A helical minibinder against a type VI secretion protein

The target is a type VI secretion protein, or possibly one domain of it, from unclassified Alphaproteobacteria: MLRATAPLVAISAMLSLACAPANARDCGTWNASMQELEEGRAMVASVCSDDDGGLSYLEARCFPPGLNIRFVPRDDGDYNNFKGDLIFETEQYHRLVFVTYEGLDGAFAAYLPFGHPAIEMMKGGKSIIVSAEGGTVPARSFKLGGTRQALEKLEKSCQR

The starting binder has 84 residues: SIEDKLEEIEEEMEEFQEEWFEVIEKEDPLYKSKSSNKEERKEYKKEHSRYSQIYYDLMEEYKELQMKLKKEEKKKRRRRRRRR

This is the structural model for those sequences.
């Protein structure tokens, strides 16, 4: 009788510990760092989402005369040939961002010139939600802590 | 020259971007507004999509020219080293 209840409580505690992995995924702050890309090392600014335990991410890459903004929702959806708008939403702004789906990376990619209002809106505020009308693409939220510093560091690395 | 073509595209992009960003700043409140009707939102999406496609076309041409310029500069460095 007592052994059955004690293992159940211990199992619940072990499951809680097992759900807190040692390699912490910090989706609280944007980071800009050199990464190995197919074309070589390049700076990437990125943040993950807590919505799915840090699997999905929003990132920016240099693509003069602008940035390549990439939304990777890490879902099982089939978005072959998707072309359309995502909604970038903060408390202050709702902005449409035209994207195409790049299936090899699972990314909704936008190519935006430097100074584009959708880039600039990410440099302030607390969080951004990326979604599609009608729920055709899963919505993900991203914290904007450190975004100005990360994006401006990236933009400097994109010198013409 | 490749540099001349790049300058022309940069000027075209600058004029285009000024117009585009002004549209975005004016139209985003209409997209958010409860008073905006369905037809106004539909027209805004079409306009936004058109601007985005124009930028993509200009950007692709710009990137192609940049790649050609880099190749020419690499060839010039090789020739100077061999000559020296």

The site is a set of strands and adjoining loops. The binder's first helix runs from target Pro65 past Pro113, His116 and Pro117 to His94 and Arg95. Its second returns over target Leu96, Phe98, Tyr111 and Phe63. All structures and changes in binding described here are computed, and none is measured. Each variant is compared with its parent, the best design so far.

The first variant carries Gln17Tyr and Tyr62Leu, replacing side chains that rest on target Pro113 and Pro65, respectively. The modelled interaction gets much weaker. Tyr17 reaches target His116 and Leu62 shifts to target Phe63, but binder Trp20 loses its hold on target Pro113 and His116. The new ring may crowd the tryptophan one turn away.

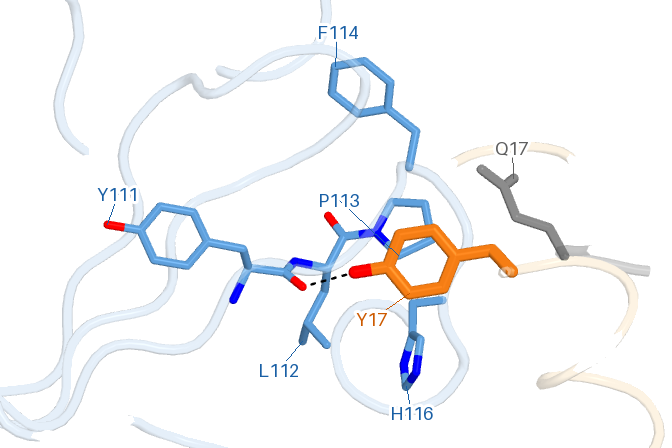
Gln17Tyr near target Pro113 and His116, with the old side chain gray, the new one orange and target residues blue. Throughout, dashed lines are the polar contacts of just the one model drawn; the discussion ignores those that don't recur across predictions.

Met13Ile alters a contact with target Pro65, while Tyr56Met removes a ring that lies against target Phe98 and Tyr111 and hydrogen-bonds to their backbone. Predicted binding is essentially unchanged, and the parent stays. Both new residues keep the packing partners, and Met56 adds target Thr100, suggesting that the tyrosine's hydrogen bonds are dispensable.

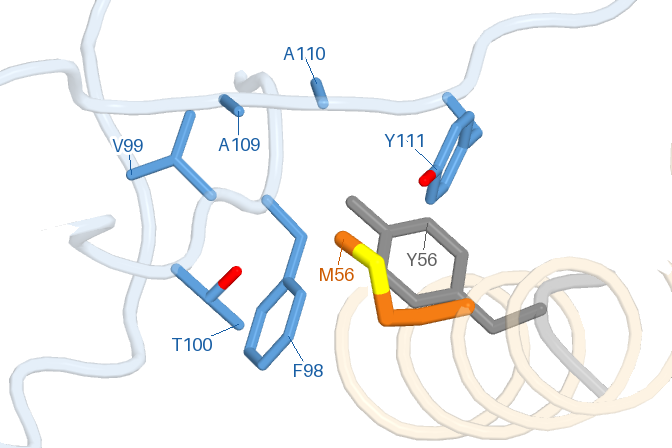
Tyr56Met beside target Phe98, Thr100 and Tyr111.

Asp28Trp and Lys45Phe remove salt bridges to target Arg95 and Glu133, and come with Tyr56Phe and Met59Ile, both at contacts with target Tyr111. The set is predicted to destabilize the complex severely. No reliable binding arrangement emerges, so the cost of trading charge pairs for bulky rings is only a plausible explanation.

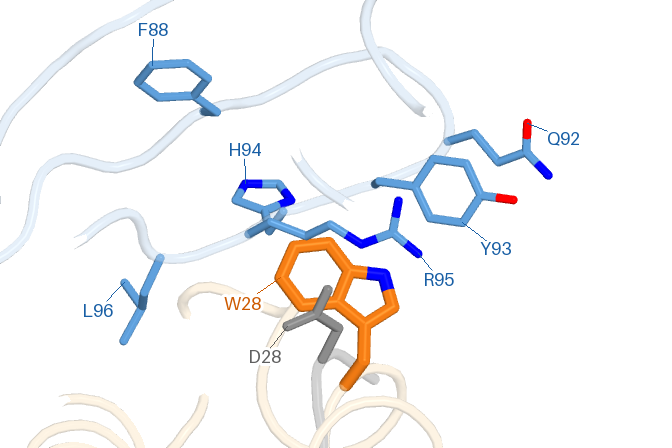
Asp28Trp, laid onto the parent's pose, near target Tyr93, His94 and Arg95.

Phe21Leu shrinks a ring lying along the target's Pro113 to Pro117 stretch, and Lys32Asp reverses a charge beside target His94. Modelled binding falls sharply. The binder cannot be placed with confidence, and neither swap can be singled out.

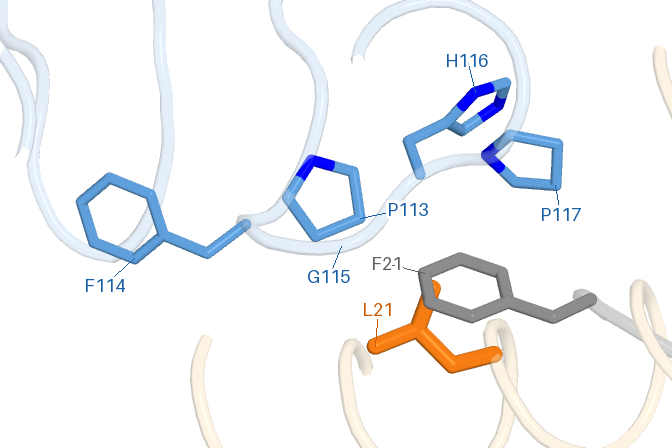
Phe21Leu beside target Pro113, His116 and Pro117.

Another variant combines Glu8Ala, Asp28Gly, Tyr31Leu and Tyr55Phe. Binder Glu8 has no lasting partner, Asp28 pairs with target Arg95, Tyr31 touches target His94 and Leu96, and Tyr55 spans target Tyr111 to Pro113. These swaps are predicted to diminish binding greatly. Leu31 keeps its partners, but Phe55 retains only Pro113, and Gly28 leaves Arg95 to binder Glu27. Thinner packing and a glycine that loosens the helix may both contribute.

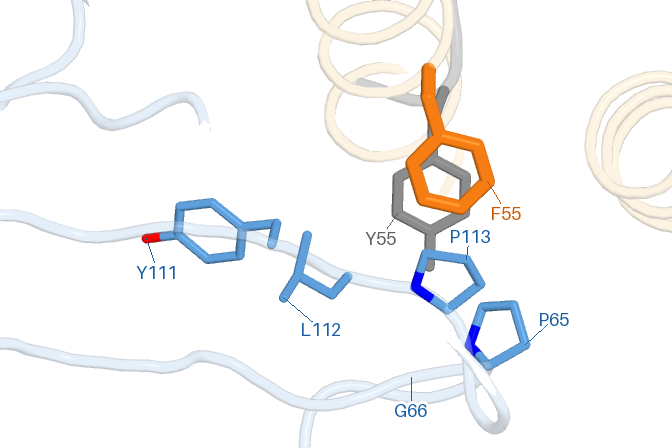
Tyr55Phe beside target Tyr111, Leu112 and Pro113.

Phe21Leu returns with Ile24Phe, at neighbouring positions that both touch target His116 and Pro117. The modelled complex is far weaker. Leu21 disengages, and Phe24 meets that loop but lacks the isoleucine's contact with target Arg95. A ring may be too bulky at position 24.

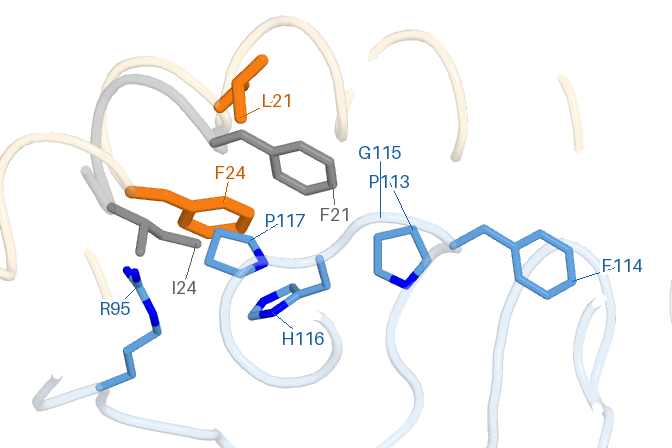
Phe21Leu and Ile24Phe near target Arg95, His116 and Pro117.

Glu10Met changes a residue with no regular contact, and Tyr31Lys replaces the ring on target His94 and Leu96. A large loss of binding is predicted. Met10 finds target Pro65, but Lys31 keeps only His94, perhaps because a flexible, charged chain covers this patch poorly.

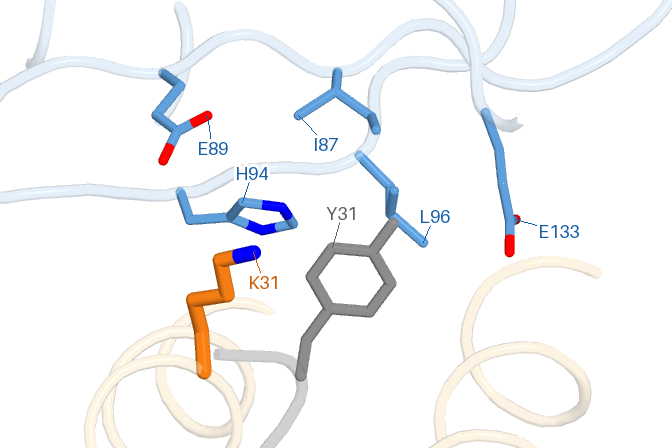
Tyr31Lys near target His94 and Leu96.

Ile24Ala trims a side chain touching target Arg95, His116 and Pro117, while Asp28Ser gives up a salt bridge to Arg95. The modelled interaction gets weaker. Ser28 gains contact with target Tyr93 and hydrogen bonds to the backbone of target His94, but Ala24 reaches only Pro117. Lost packing may outweigh the new bonds.

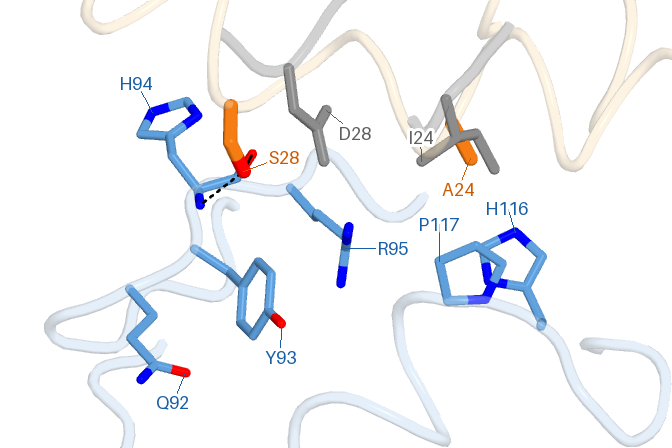
Asp28Ser and Ile24Ala near target Tyr93, His94, Arg95 and Pro117.

Still on the starting design, Asp28Ser now joins Phe21Lys, Ile24Val and Arg82Lys. The old residues at 21, 24 and 28 share the surface around target Arg95 and Pro117, whereas binder Arg82 lies off the interface. This combination is predicted to stabilize the complex and becomes the parent. Lys21 only grazes Pro117, while Val24 holds both Arg95 and Pro117. Ser28 and the unchanged binder Glu27 hydrogen-bond to target His94 and Arg95, partly through the target backbone. Smaller side chains may let the helix settle against this strand, though no single swap can be credited.

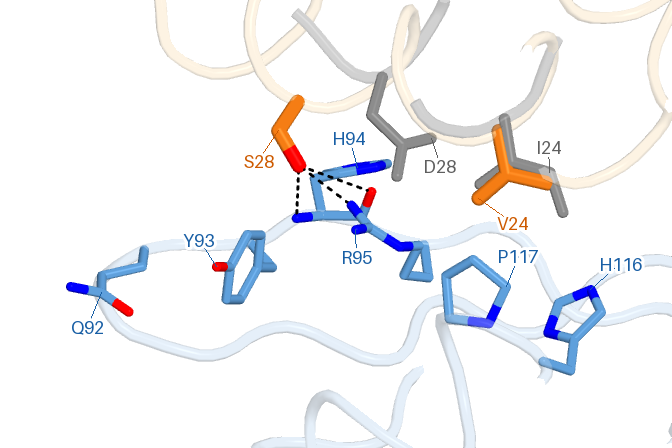
Asp28Ser and Ile24Val near target Tyr93, His94, Arg95 and Pro117.

On the new parent come Met13Leu, Glu27Val, Tyr31Leu and Tyr56His. Binder Glu27 bonds along target His94 to Leu96, while Met13 touches target Pro65, Tyr31 target His94, and Tyr56 target Phe98 and Tyr111. Predicted binding drops steeply, leaving no dependable pose. One possible cause is that valine cannot make the glutamate's hydrogen bonds.

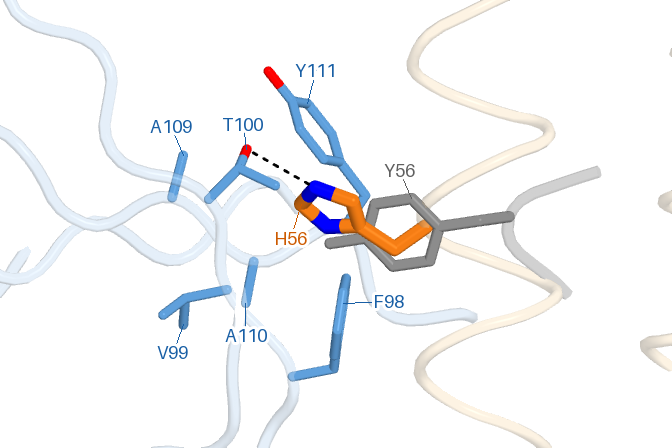
Tyr56His beside target Phe98, Thr100 and Tyr111.

Glu25Ser removes a salt bridge to target Arg95, and Tyr31Asp takes the ring off target His94. The pair is predicted to destabilize the complex greatly. Asp31 picks up Arg95 and the His94 backbone, but Ser25 merely brushes target Pro117, binder Val24 loses Arg95 and binder Glu27 loses His94. The new salt bridge seems to come at the expense of the existing network.

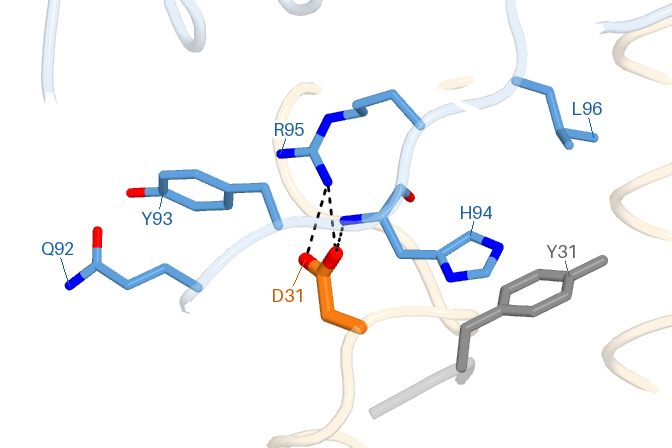
Tyr31Asp near target Tyr93, His94 and Arg95.

Met13Tyr and Lys21Arg alter residues by target Pro65 and Pro117. With them, Glu27Asp shortens the side chain bonded to the target strand, and Tyr44Arg replaces a ring on target Leu96. The modelled interaction gets far weaker, and its geometry is uncertain. Aspartate may fall short of the strand, and arginine may suit the leucine poorly.

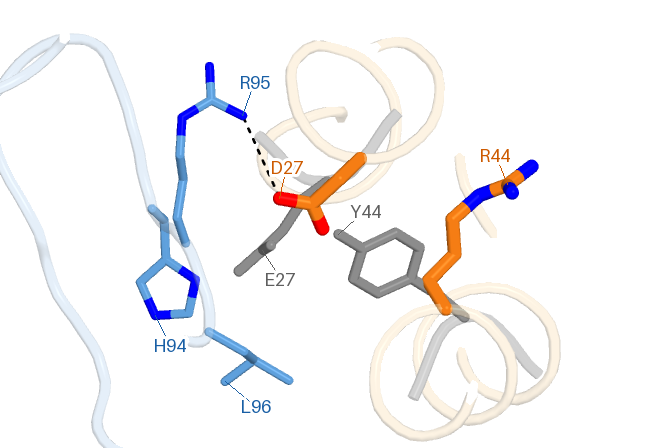
Glu27Asp and Tyr44Arg near target His94, Arg95 and Leu96.

In the second helix, Ser49Leu changes a residue without a steady partner, and Tyr56His replaces the ring bonded to target Phe98 and Tyr111. The swaps are predicted to boost binding, and both are carried forward. Leu49 lies against Phe98, while His56 makes no lasting contact. Binder Lys45, His48 and Tyr55 gain contacts with target Leu96, Val97 and Tyr111, respectively. Nonpolar cover for Phe98 probably helps, although the smaller residue at 56 may also let the helix reseat.

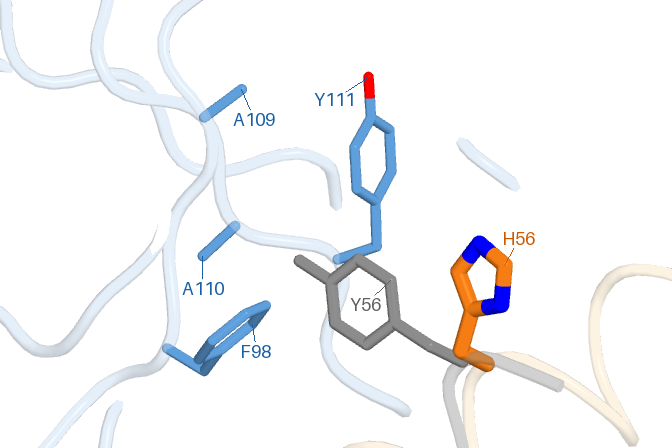
Tyr56His near target Phe98 and Tyr111.

Lys32Tyr replaces a lysine that now pairs with target Glu89, bonds to the backbone of target Thr90 and lies along target Gln92 to His94. Lys63Arg alters a contact with target Phe63. The model gives a much weaker interaction. Arg63 keeps its partner, and Tyr32 touches target Ile87 and His94, but the lysine's polar links vanish along with some made by binder Glu27. Those losses probably dominate.

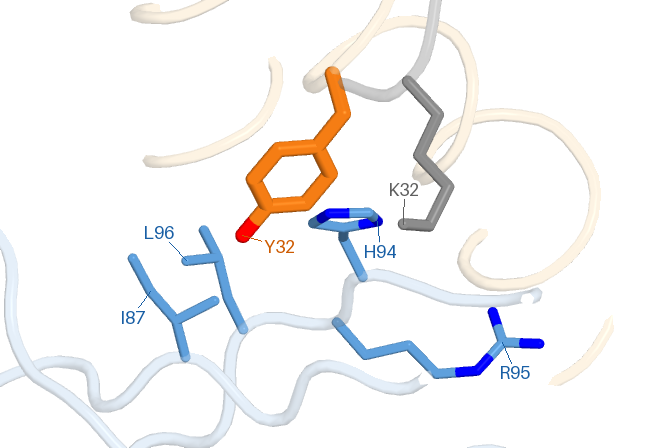
Lys32Tyr, with the old binder laid onto the new pose, near target Ile87 and His94.

Gln17Ser, Glu25Leu, Ser52His and Met59Gln change contacts with target Pro113, Arg95, Phe98 and the aromatic pair Phe63 and Tyr111, in that order. Together they are predicted to diminish binding severely. Without a trustworthy pose, the lost salt bridge at 25 and added polarity at 59 are only suspects.

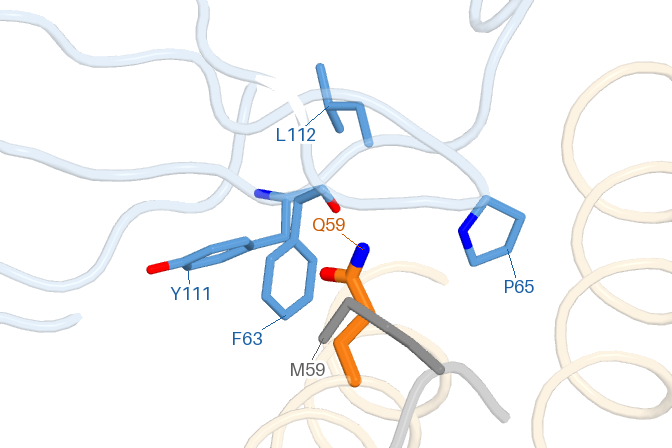
Met59Gln near target Phe63 and Tyr111.

Gln53Lys changes a residue with no settled contact, while Tyr55Phe removes the hydroxyl from the ring on target Tyr111 to Pro113. The modelled complex is strongly destabilized. Lys53 reaches target Phe98, and Phe55 keeps its partners and adds target Pro65, so local contacts do not explain the result. The binder may shift, since its His48 and Glu27 lose hydrogen bonds to target Asp85 and Arg95.

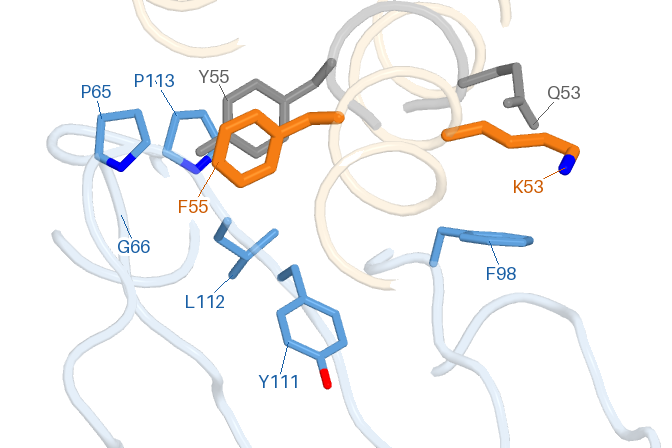
Tyr55Phe and Gln53Lys near target Pro65, Phe98, Tyr111 and Pro113.

Glu25Ile, Lys32Val and His48Arg replace the polar partners of target Arg95, Glu89 and Asp85, alongside Tyr55Phe over target Tyr111 to Pro113. Predicted binding is far weaker, and no clear docking arrangement is found. Removing salt bridges is a likely contributor.

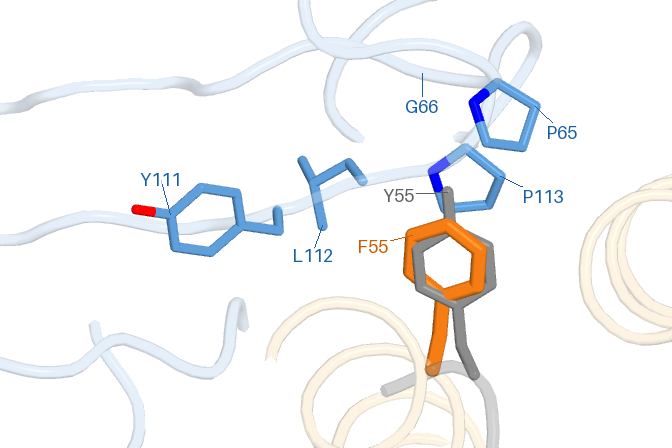
Tyr55Phe near target Pro65, Tyr111 and Pro113.

The best design carries Phe21Lys, Ile24Val, Asp28Ser, Ser49Leu, Tyr56His and Arg82Lys, and is predicted to bind far better than the start, with a confidently modelled interface: SIEDKLEEIEEEMEEFQEEWKEVVEKESPLYKSKSSNKEERKEYKKEHLRYSQIYHDLMEEYKELQMKLKKEEKKKRRRRRKRR

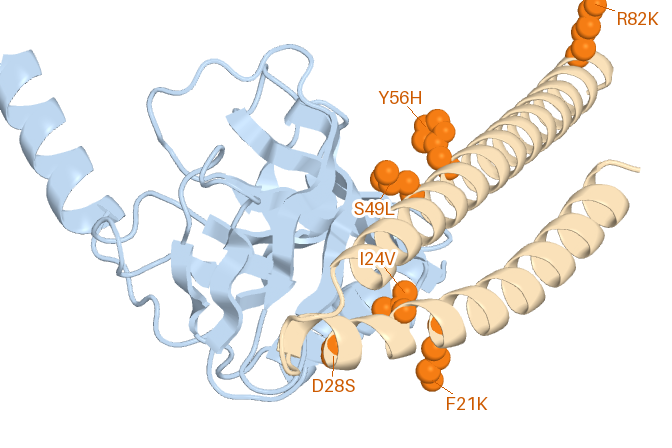
The final complex, with the target pale blue, the binder pale orange and side chains that differ from the start as orange spheres.

The predictions favor a polar grip around target His94 and Arg95. On the binder, this means glutamate at 27 and serine at 28 for hydrogen bonds to the strand, glutamate at 25 for Arg95, lysine at 32 for target Glu89, and a compact valine at 24 between target Arg95 and Pro117. Binder Lys45 and His48 add links to target Glu133 and Asp85.

Elsewhere they favor nonpolar and aromatic cover: binder Met13 and Tyr62 on target Pro65, Trp20 and Tyr55 on target Pro113, Tyr31 on target His94, Tyr44 on target Leu96, Leu49 on target Phe98, and Met59 on target Phe63 and Tyr111. The original rings at binder positions 21 and 56 can go, given suitable accompanying swaps. The predictions disfavor replacing binder Tyr31 or Glu27, removing the hydroxyl of Tyr55, or giving up the charge pairs at 25 and 32, although each of these changes is seen only in combination with others.